The surface covered by the binder was formed by two helices and a short loop of the probable GTP-binding protein EngB from an Acidobacteriota bacterium. It mixed acidic and polar side chains with a tryptophan, a leucine and an arginine. The binder was a 64-residue miniprotein. Every structure described here was a computed model, and every binding outcome a prediction rather than a measurement.

The target sequence was: MEIRTVEFYRAAYSPADFPADRRPQFAVVGRSNVGKSSLINAVLKRKAIARVSQTPGKTQAIHFYLVNEQFHIVDLPGYGYAKVPKSMSASWRALINTYLENADALRLMFLLLDARRSPGDHDKQMHSWTNDAGIDERVILTKSDKLSSNQLNKQKTEIAKELGIDSKAMIPCSVVTKKGIEDVRREIASRL

The starting binder sequence was: MLTFASLRARYERIPQDPKSPLERRLRRAWRFYERARERGEDPEYIDDLAERVDELLRMAEAAQ

The two are predicted to dock like this:
């Protein structure tokens, strides 16, 4: 799939802001610092279309990017900031649940996990919500260049067991080596 | 009354039309509520989900 045009479409703070255009949506979510913005930029062949959020406590938004005037990449707000209360922020939970509740156009959720780490509680919660909503999911293992092939295969097996998924639902990725980036584009293209 | 039993009884009376956007939203909201209770999640969060289910039930009931 060629990426011809990419533009910021809107920031949504409530369901009234969600696009009503029925274009296919592909969402991306993960812990803060998992490399989500870098992955989005690599997939969209752009240097800085998606930015890293560094402002804890600021009102969180869902960012929509319109690609080829045809589909949206949906950048969901990250989780797991060190100073957050022991439970998830109520506003973050409400926004994500409301998005998934209204997700008729959502074709695929990409859940980003750092290849070197086990899934945390928020990662497992996000996985559970995607499954509860009946949304198809692929797990992206970011920073896969940091592991040998043997380490990566072992980690894929362990994460698949923890989440109760098929290892074929996982895409090892590296923005450094470009590993897996075309596979992500292919997953999007096959669901248009 | 926003008890699980009362919400379930109301939910079970709503037709499951796969072409209705409102009924799809209600089904997803119900699944979040039901699963959060099964997992024993935070009581305030479960109460918020119950209120959301109630809101969507009122809309679906009014559309009958």
């Amino acid at each position: 799939m060629e990426i011809r045009t990419v533009e910021f479409y809107r920031a949504a703070y409530s369901p009234a802001d969600f696009p009503a255009d029925r274009r296919p949506q592909f969402a991306v979510v993960g812990r803060s610092n998992v490399g989500k913005s870098s992955l989005i930029n690599a997939v969209l062949k752009r240097k800085a279309i998606a930015r890293v959020s560094q402002t804890p406590g600021k009102t969180q938004a869902i960012h929509f990017y319109l690609v080829n005037e045809q589909f949206h990449i949906v950048d969901l707000p990250g989780y797991g900031y060190a100073k957050v209360p022991k439970s998830m922020s109520a506003s973050w939970r409400a926004l994500i649940n409301t998005y998934l509740e209204n997700a008729d156009a959502l074709r695929l959720m990409f859940l980003l996990l750092d290849a070197r780490r086990s899934p945390g509680d928020h990662d497992k919660q996000m996985h559970s919500w995607t499954n509860d909503a009946g949304i198809d999911e692929r797990v992206i293992l970011t920073k896969s260049d940091k592991l040998s092939s043997n380490q990566l295969n072992k980690q894929k097996t362990e994460i698949a067991k923890e989440l109760g998924i098929d290892s074929k639902a996982m895409i090892p990725c590296s923005v450094v080596t470009k590993k897996g980036i075309e596979d992500v584009r292919r997953e999007i293209a096959s669901r248009l | 009354m926003l008890t699980f039993a009362s919400l379930r009884a109301r939910y079970e009376r709503i037709p499951q039309d796969p072409k209705s956007p409102l009924e799809r939203r209600l089904r997803r909201a119900w699944r979040f509520y039901e699963r959060a209770r099964e997992r024993g999640e935070d009581p305030e969060y479960i109460d918020d989900l119950a209120e959301r289910v109630d809101e969507l039930l009122r809309m679906a009931e009014a559309a009958q």

The binder's second helix laid a row of arginines along the target's Glu101, Asp104 and Asp132, with Phe32 in their midst. Its third helix contributed Tyr45 and Arg52. Each variant was made from the best design so far, the baseline, and compared with it.

The R25E substitution seemed to hurt predicted binding. The binder's Arg25, in the second helix, had rested against the target's Glu101 and Asn102 and formed a hydrogen bond with the latter. With glutamate there, the complex could not be modelled reliably. Placing a negative charge beside Glu101, while removing a hydrogen-bond donor, was the likely cause.

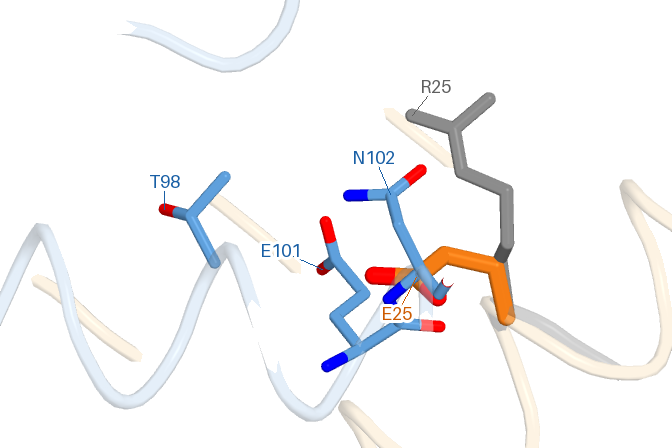
R25E laid onto the baseline's pose near the target's Glu101 and Asn102, with the old side chain gray, the new one orange and target residues blue. In every panel, a dashed line is a polar contact in that particular model; the text goes by what most predictions agree on, which may be fewer bonds.

It seemed from the models that the Y45E variant bound less strongly than the baseline. The binder's Tyr45 had leaned on the target's Arg93 and made hydrogen bonds to Asn97 and Trp129. The variant had no dependable pose. Glutamate might in principle pair with Arg93, but that prospect apparently could not replace a broad aromatic ring.

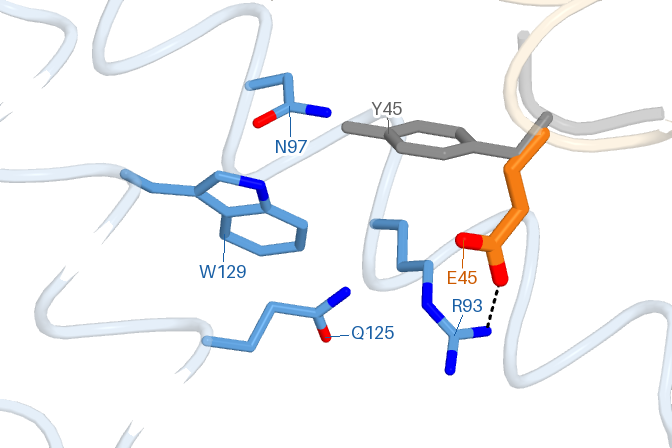
Y45E beside the target's Arg93, Asn97, Gln125 and Trp129.

For F32L, the prediction in brief was weaker binding. The binder's Phe32 had bridged both target helices, touching Asn97 and Leu100 on one and Trp129, Asp132 and Ala133 on the other. Leucine left the placement of the binder uncertain. Although hydrophobic, it is shorter and branched, and probably filled this space less well.

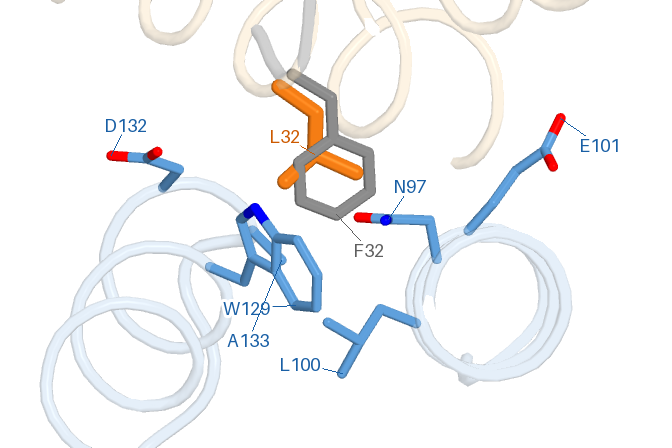
F32L among the target's Asn97, Leu100, Trp129, Asp132 and Ala133.

Judged against the baseline, the F32M variant's predicted hold was looser. Again no trustworthy pose emerged to replace the contacts of Phe32. Methionine is flexible enough to adapt to many hydrophobic sites, so the result suggested that this one preferred a flat, rigid ring.

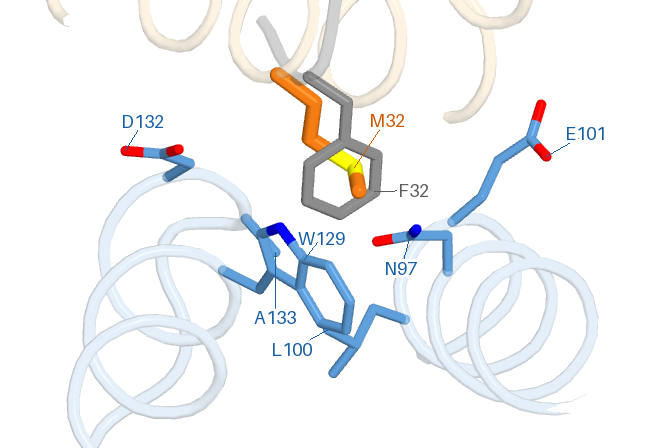
F32M with the target's Leu100, Trp129 and neighboring residues.

The Y45W substitution seemed to help predicted binding greatly, and it was carried forward. The binder's Trp45 gave up the tyrosine's hydrogen bonds and instead lay against the target's Arg93, Asn97 and Trp129. The larger indole plausibly covered this patch more fully, since aromatic faces pair well with arginine, amides and other rings. Elsewhere, the binder's Asp42 gained a salt bridge to Arg93, while its Arg25 and Arg52 lost close packing with the target's Asn102 and Glu101, respectively.

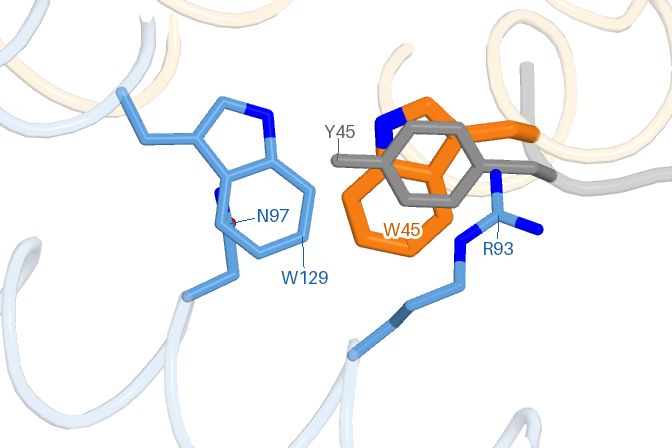
Y45W beside the target's Arg93, Asn97 and Trp129.

The R35K variant appeared in the models to bind about as strongly as the new baseline, and Arg35 was retained. Both arginine and lysine at this second-helix position rested against the target's Asp132. A long, positively charged side chain seemed sufficient, with no particular need for the guanidinium group.

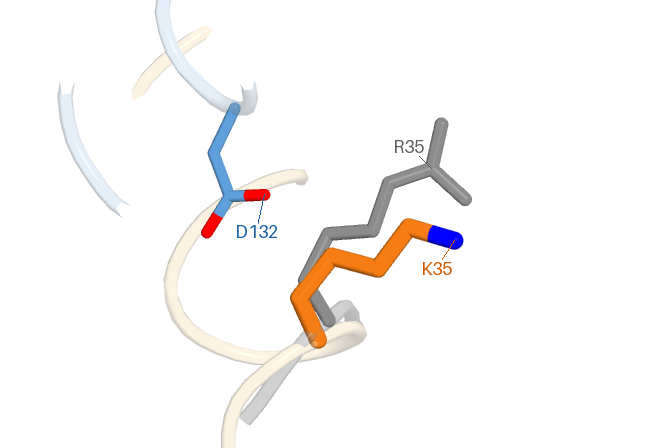
R35K next to the target's Asp132.

The short verdict on F32W was much weaker predicted binding. In this baseline the binder's Phe32 touched the target's Glu101 as well as its earlier partners, whereas the tryptophan variant could not be placed with confidence. Aromatic character alone was evidently insufficient, and the indole was probably too bulky for the space between the helices.

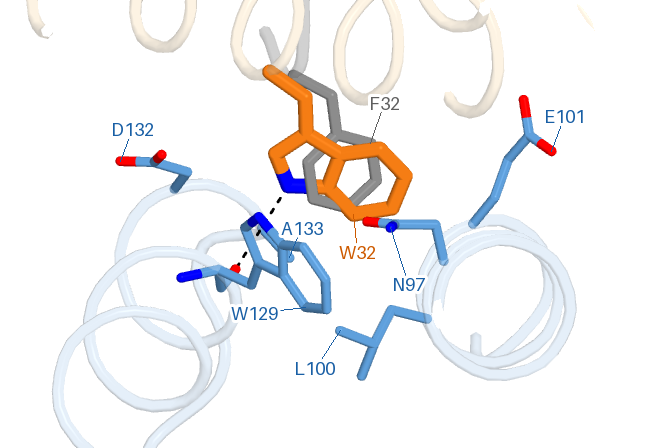
F32W among the target's Asn97, Leu100, Glu101, Trp129, Asp132 and Ala133.

Set against the baseline, the F32Y variant's computed grip was far looser. Adding just a hydroxyl to the ring left no reliable pose. That group may have crowded the site near the target's Leu100 and Ala133, or been buried without a hydrogen-bond partner. Together, the substitutions at position 32 pointed to a close match with phenylalanine's size and shape.

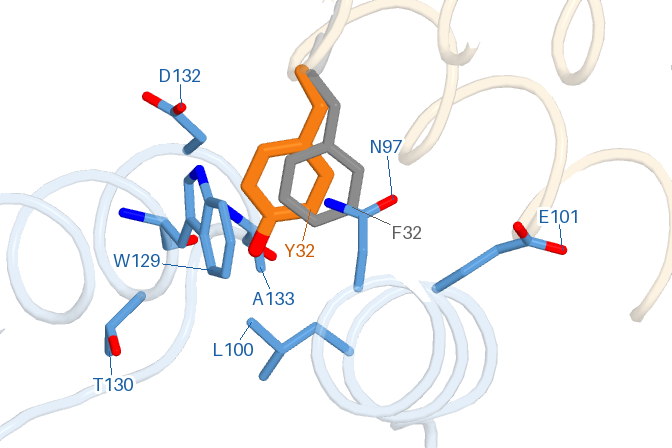
F32Y laid onto the baseline's pose near the target's Leu100, Trp129 and Ala133.

The I14Q substitution seemed to improve predicted binding, and it joined Trp45 in the baseline. Position 14 lay in a binder loop, and neither isoleucine nor glutamine made a lasting contact with the target. The contacts therefore did not explain the gain, although an effect on the binder's own conformation was possible.

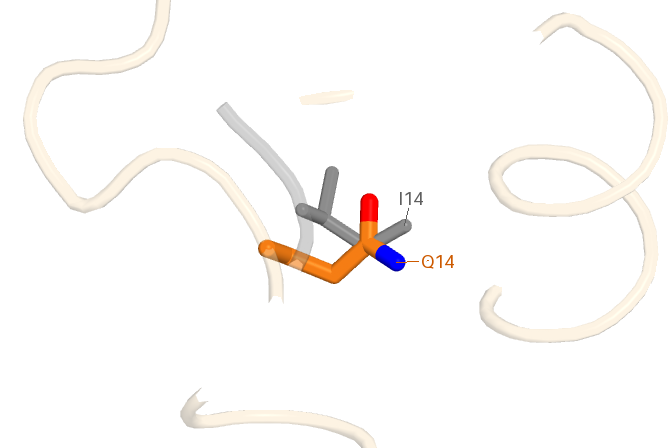
I14Q, with no target residue close enough to be drawn.

It appeared that the R39L variant would bind less strongly than the baseline, according to the models. The binder's Arg39, in the second helix, had formed a salt bridge with the target's Asp132, whereas leucine found no steady partner. Other binder arginines adjusted: Arg35 formed a salt bridge with Asp132, Arg31 settled against it, and Arg28 made a hydrogen bond to the backbone of the target's Ala133. These gains apparently did not offset the losses, which also included the bridge from the binder's Asp42 to Arg93 and the contact of its Trp45 with Trp129.

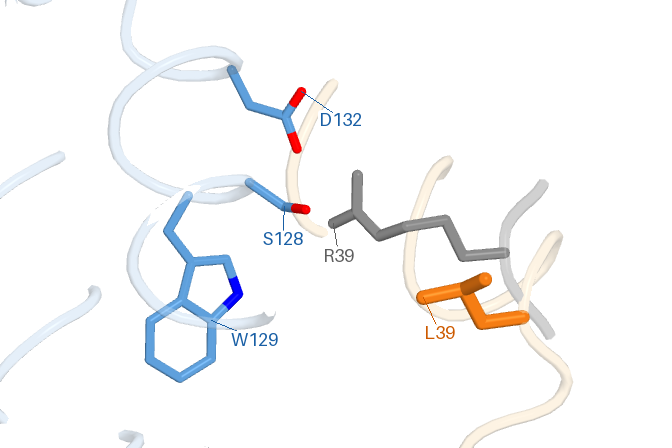
R39L near the target's Ser128, Trp129 and Asp132.

For E41Q, the outcome in short was much poorer predicted binding. The binder's Glu41, in the loop between the second and third helices, had made a hydrogen bond to the target's Gln125. The glutamine variant yielded no credible arrangement of the complex. Since glutamine is similar in size and can also form hydrogen bonds, that contact did not readily explain so large a drop.

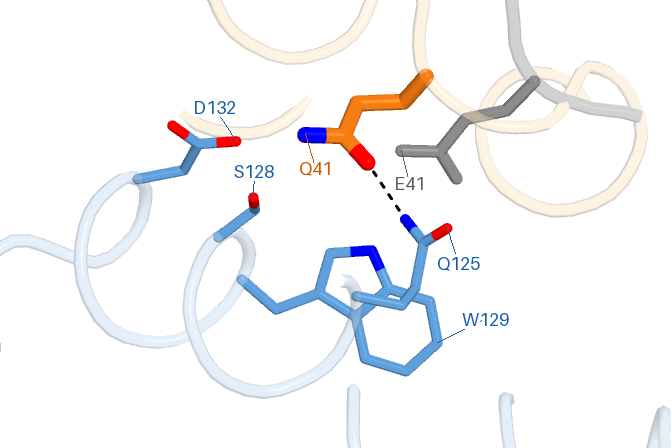
E41Q near the target's Gln125, Ser128, Trp129 and Asp132.

Compared with the baseline, the W45Y variant's predicted hold was far weaker. The binder's Trp45 had covered the target's Arg93, Ala94, Asn97 and Trp129, and restoring the original tyrosine left the pose in doubt. This reversal supported the inference that the breadth of the indole mattered more than the hydrogen bonds of tyrosine.

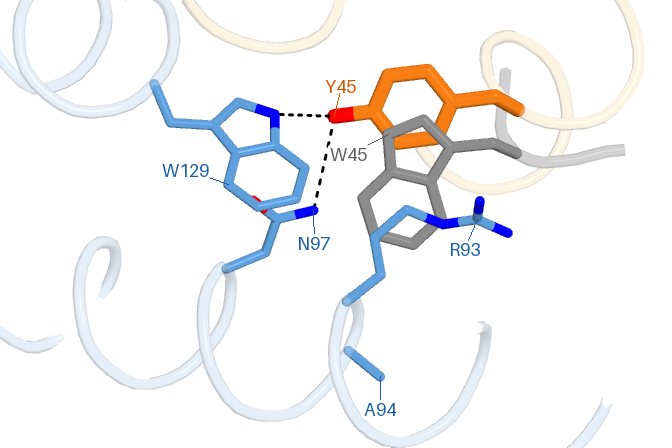
W45Y beside the target's Arg93, Ala94, Asn97 and Trp129.

The D48M substitution seemed to strengthen predicted binding, and it was kept alongside Gln14 and Trp45. Neither aspartate nor methionine at this third-helix position touched the target consistently, although the binder's Arg31 gained a hydrogen bond to the backbone of the target's Asp132. Any benefit was probably indirect: methionine favors a helix more than aspartate does, and the exchange removed a negative charge from a binder facing a largely acidic surface.

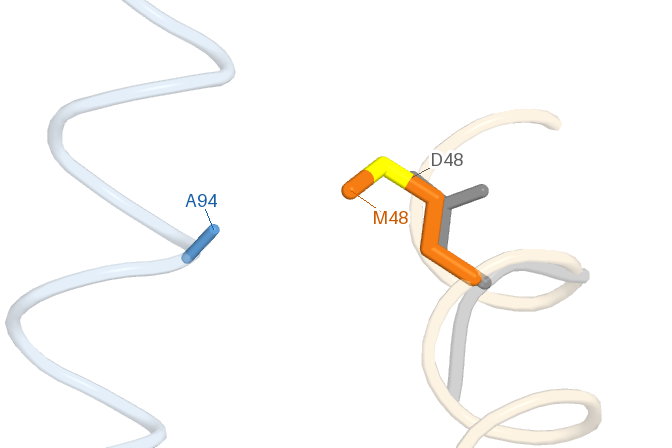
D48M with the target's Ala94.

The models suggested that the W45I variant bound far less strongly than the baseline. Where the binder's Trp45 had lain across the target's Arg93, Asn97 and Trp129, isoleucine gave no well-defined complex. Hydrophobicity alone seemed inadequate, presumably because a compact, branched side chain could not span the same patch.

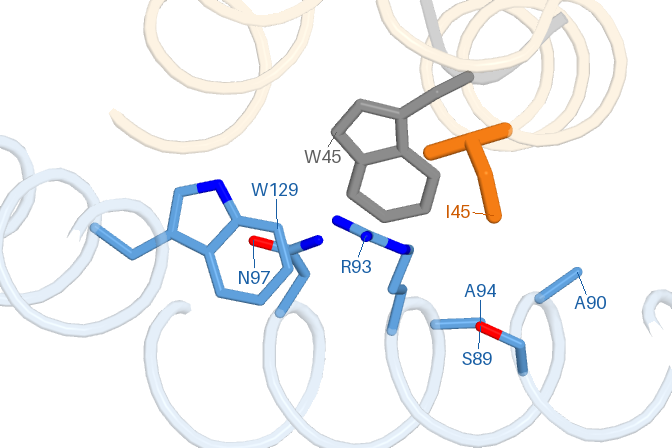
W45I with the target's Arg93, Asn97, Trp129 and nearby residues.

The brief result for E41Q, now made in the baseline carrying Met48, was no appreciable change in predicted binding, and Glu41 stayed. Here the binder's glutamate only grazed the target's Gln125 and Trp129. Glutamine formed a hydrogen bond to Gln125, and the binder's Arg35 gained a salt bridge to the target's Asp132, with no net benefit. The contrast with the earlier E41Q variant suggested that this substitution's effect depended on the surrounding design, and that the charge was not a fixed requirement.

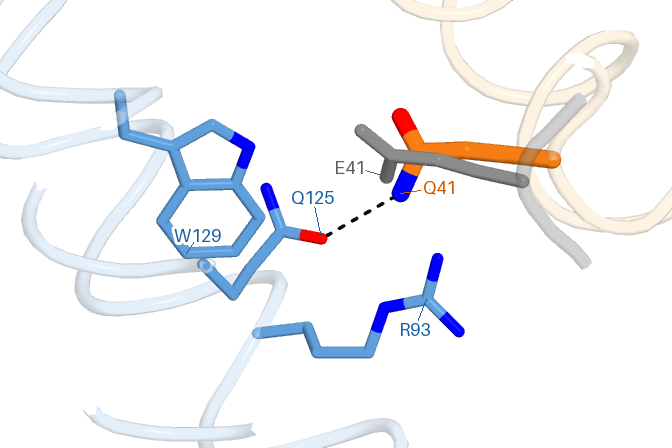
E41Q near the target's Arg93, Gln125 and Trp129.

The best design overall carried I14Q, Y45W and D48M. It had a confidently modelled interface and was predicted to bind far better than the starting binder.

Its sequence was: MLTFASLRARYERQPQDPKSPLERRLRRAWRFYERARERGEDPEWIDMLAERVDELLRMAEAAQ

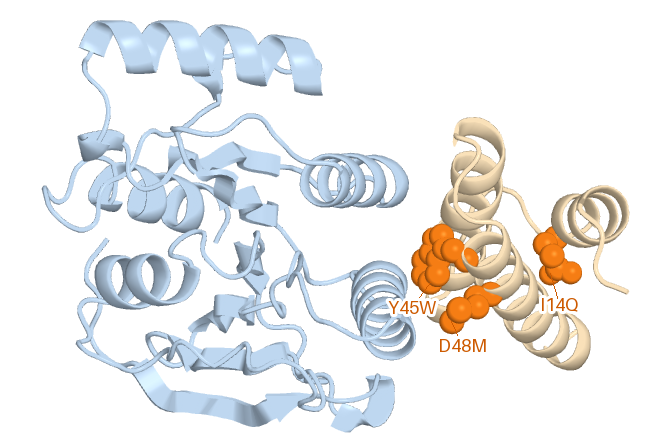
The whole final complex, with the target pale blue, the binder pale orange and the side chains changed by I14Q, Y45W and D48M as orange spheres.

For this target, the predictions favored two differently sized aromatic anchors bordered by charged residues. Binder position 32 called for phenylalanine, seated between the target's Leu100 and Trp129, and position 45 for tryptophan, spread over Arg93, Asn97 and Trp129. Around them, the models favored the binder's Arg25 by the target's Glu101 and Asn102, Arg39 by Asp132, and either arginine or lysine at position 35. The binder's Arg24 and Arg28 paired with the target's Asp104, Arg52 with Glu101, and Asp42 with Arg93, though none of these was varied. Away from direct contact, glutamine at binder position 14 and methionine at 48 were preferred. The choices to avoid, by these predictions, were an acid at 25, leucine in place of the charge at 39, a smaller side chain at 45, and either an aliphatic residue or a larger aromatic one at 32.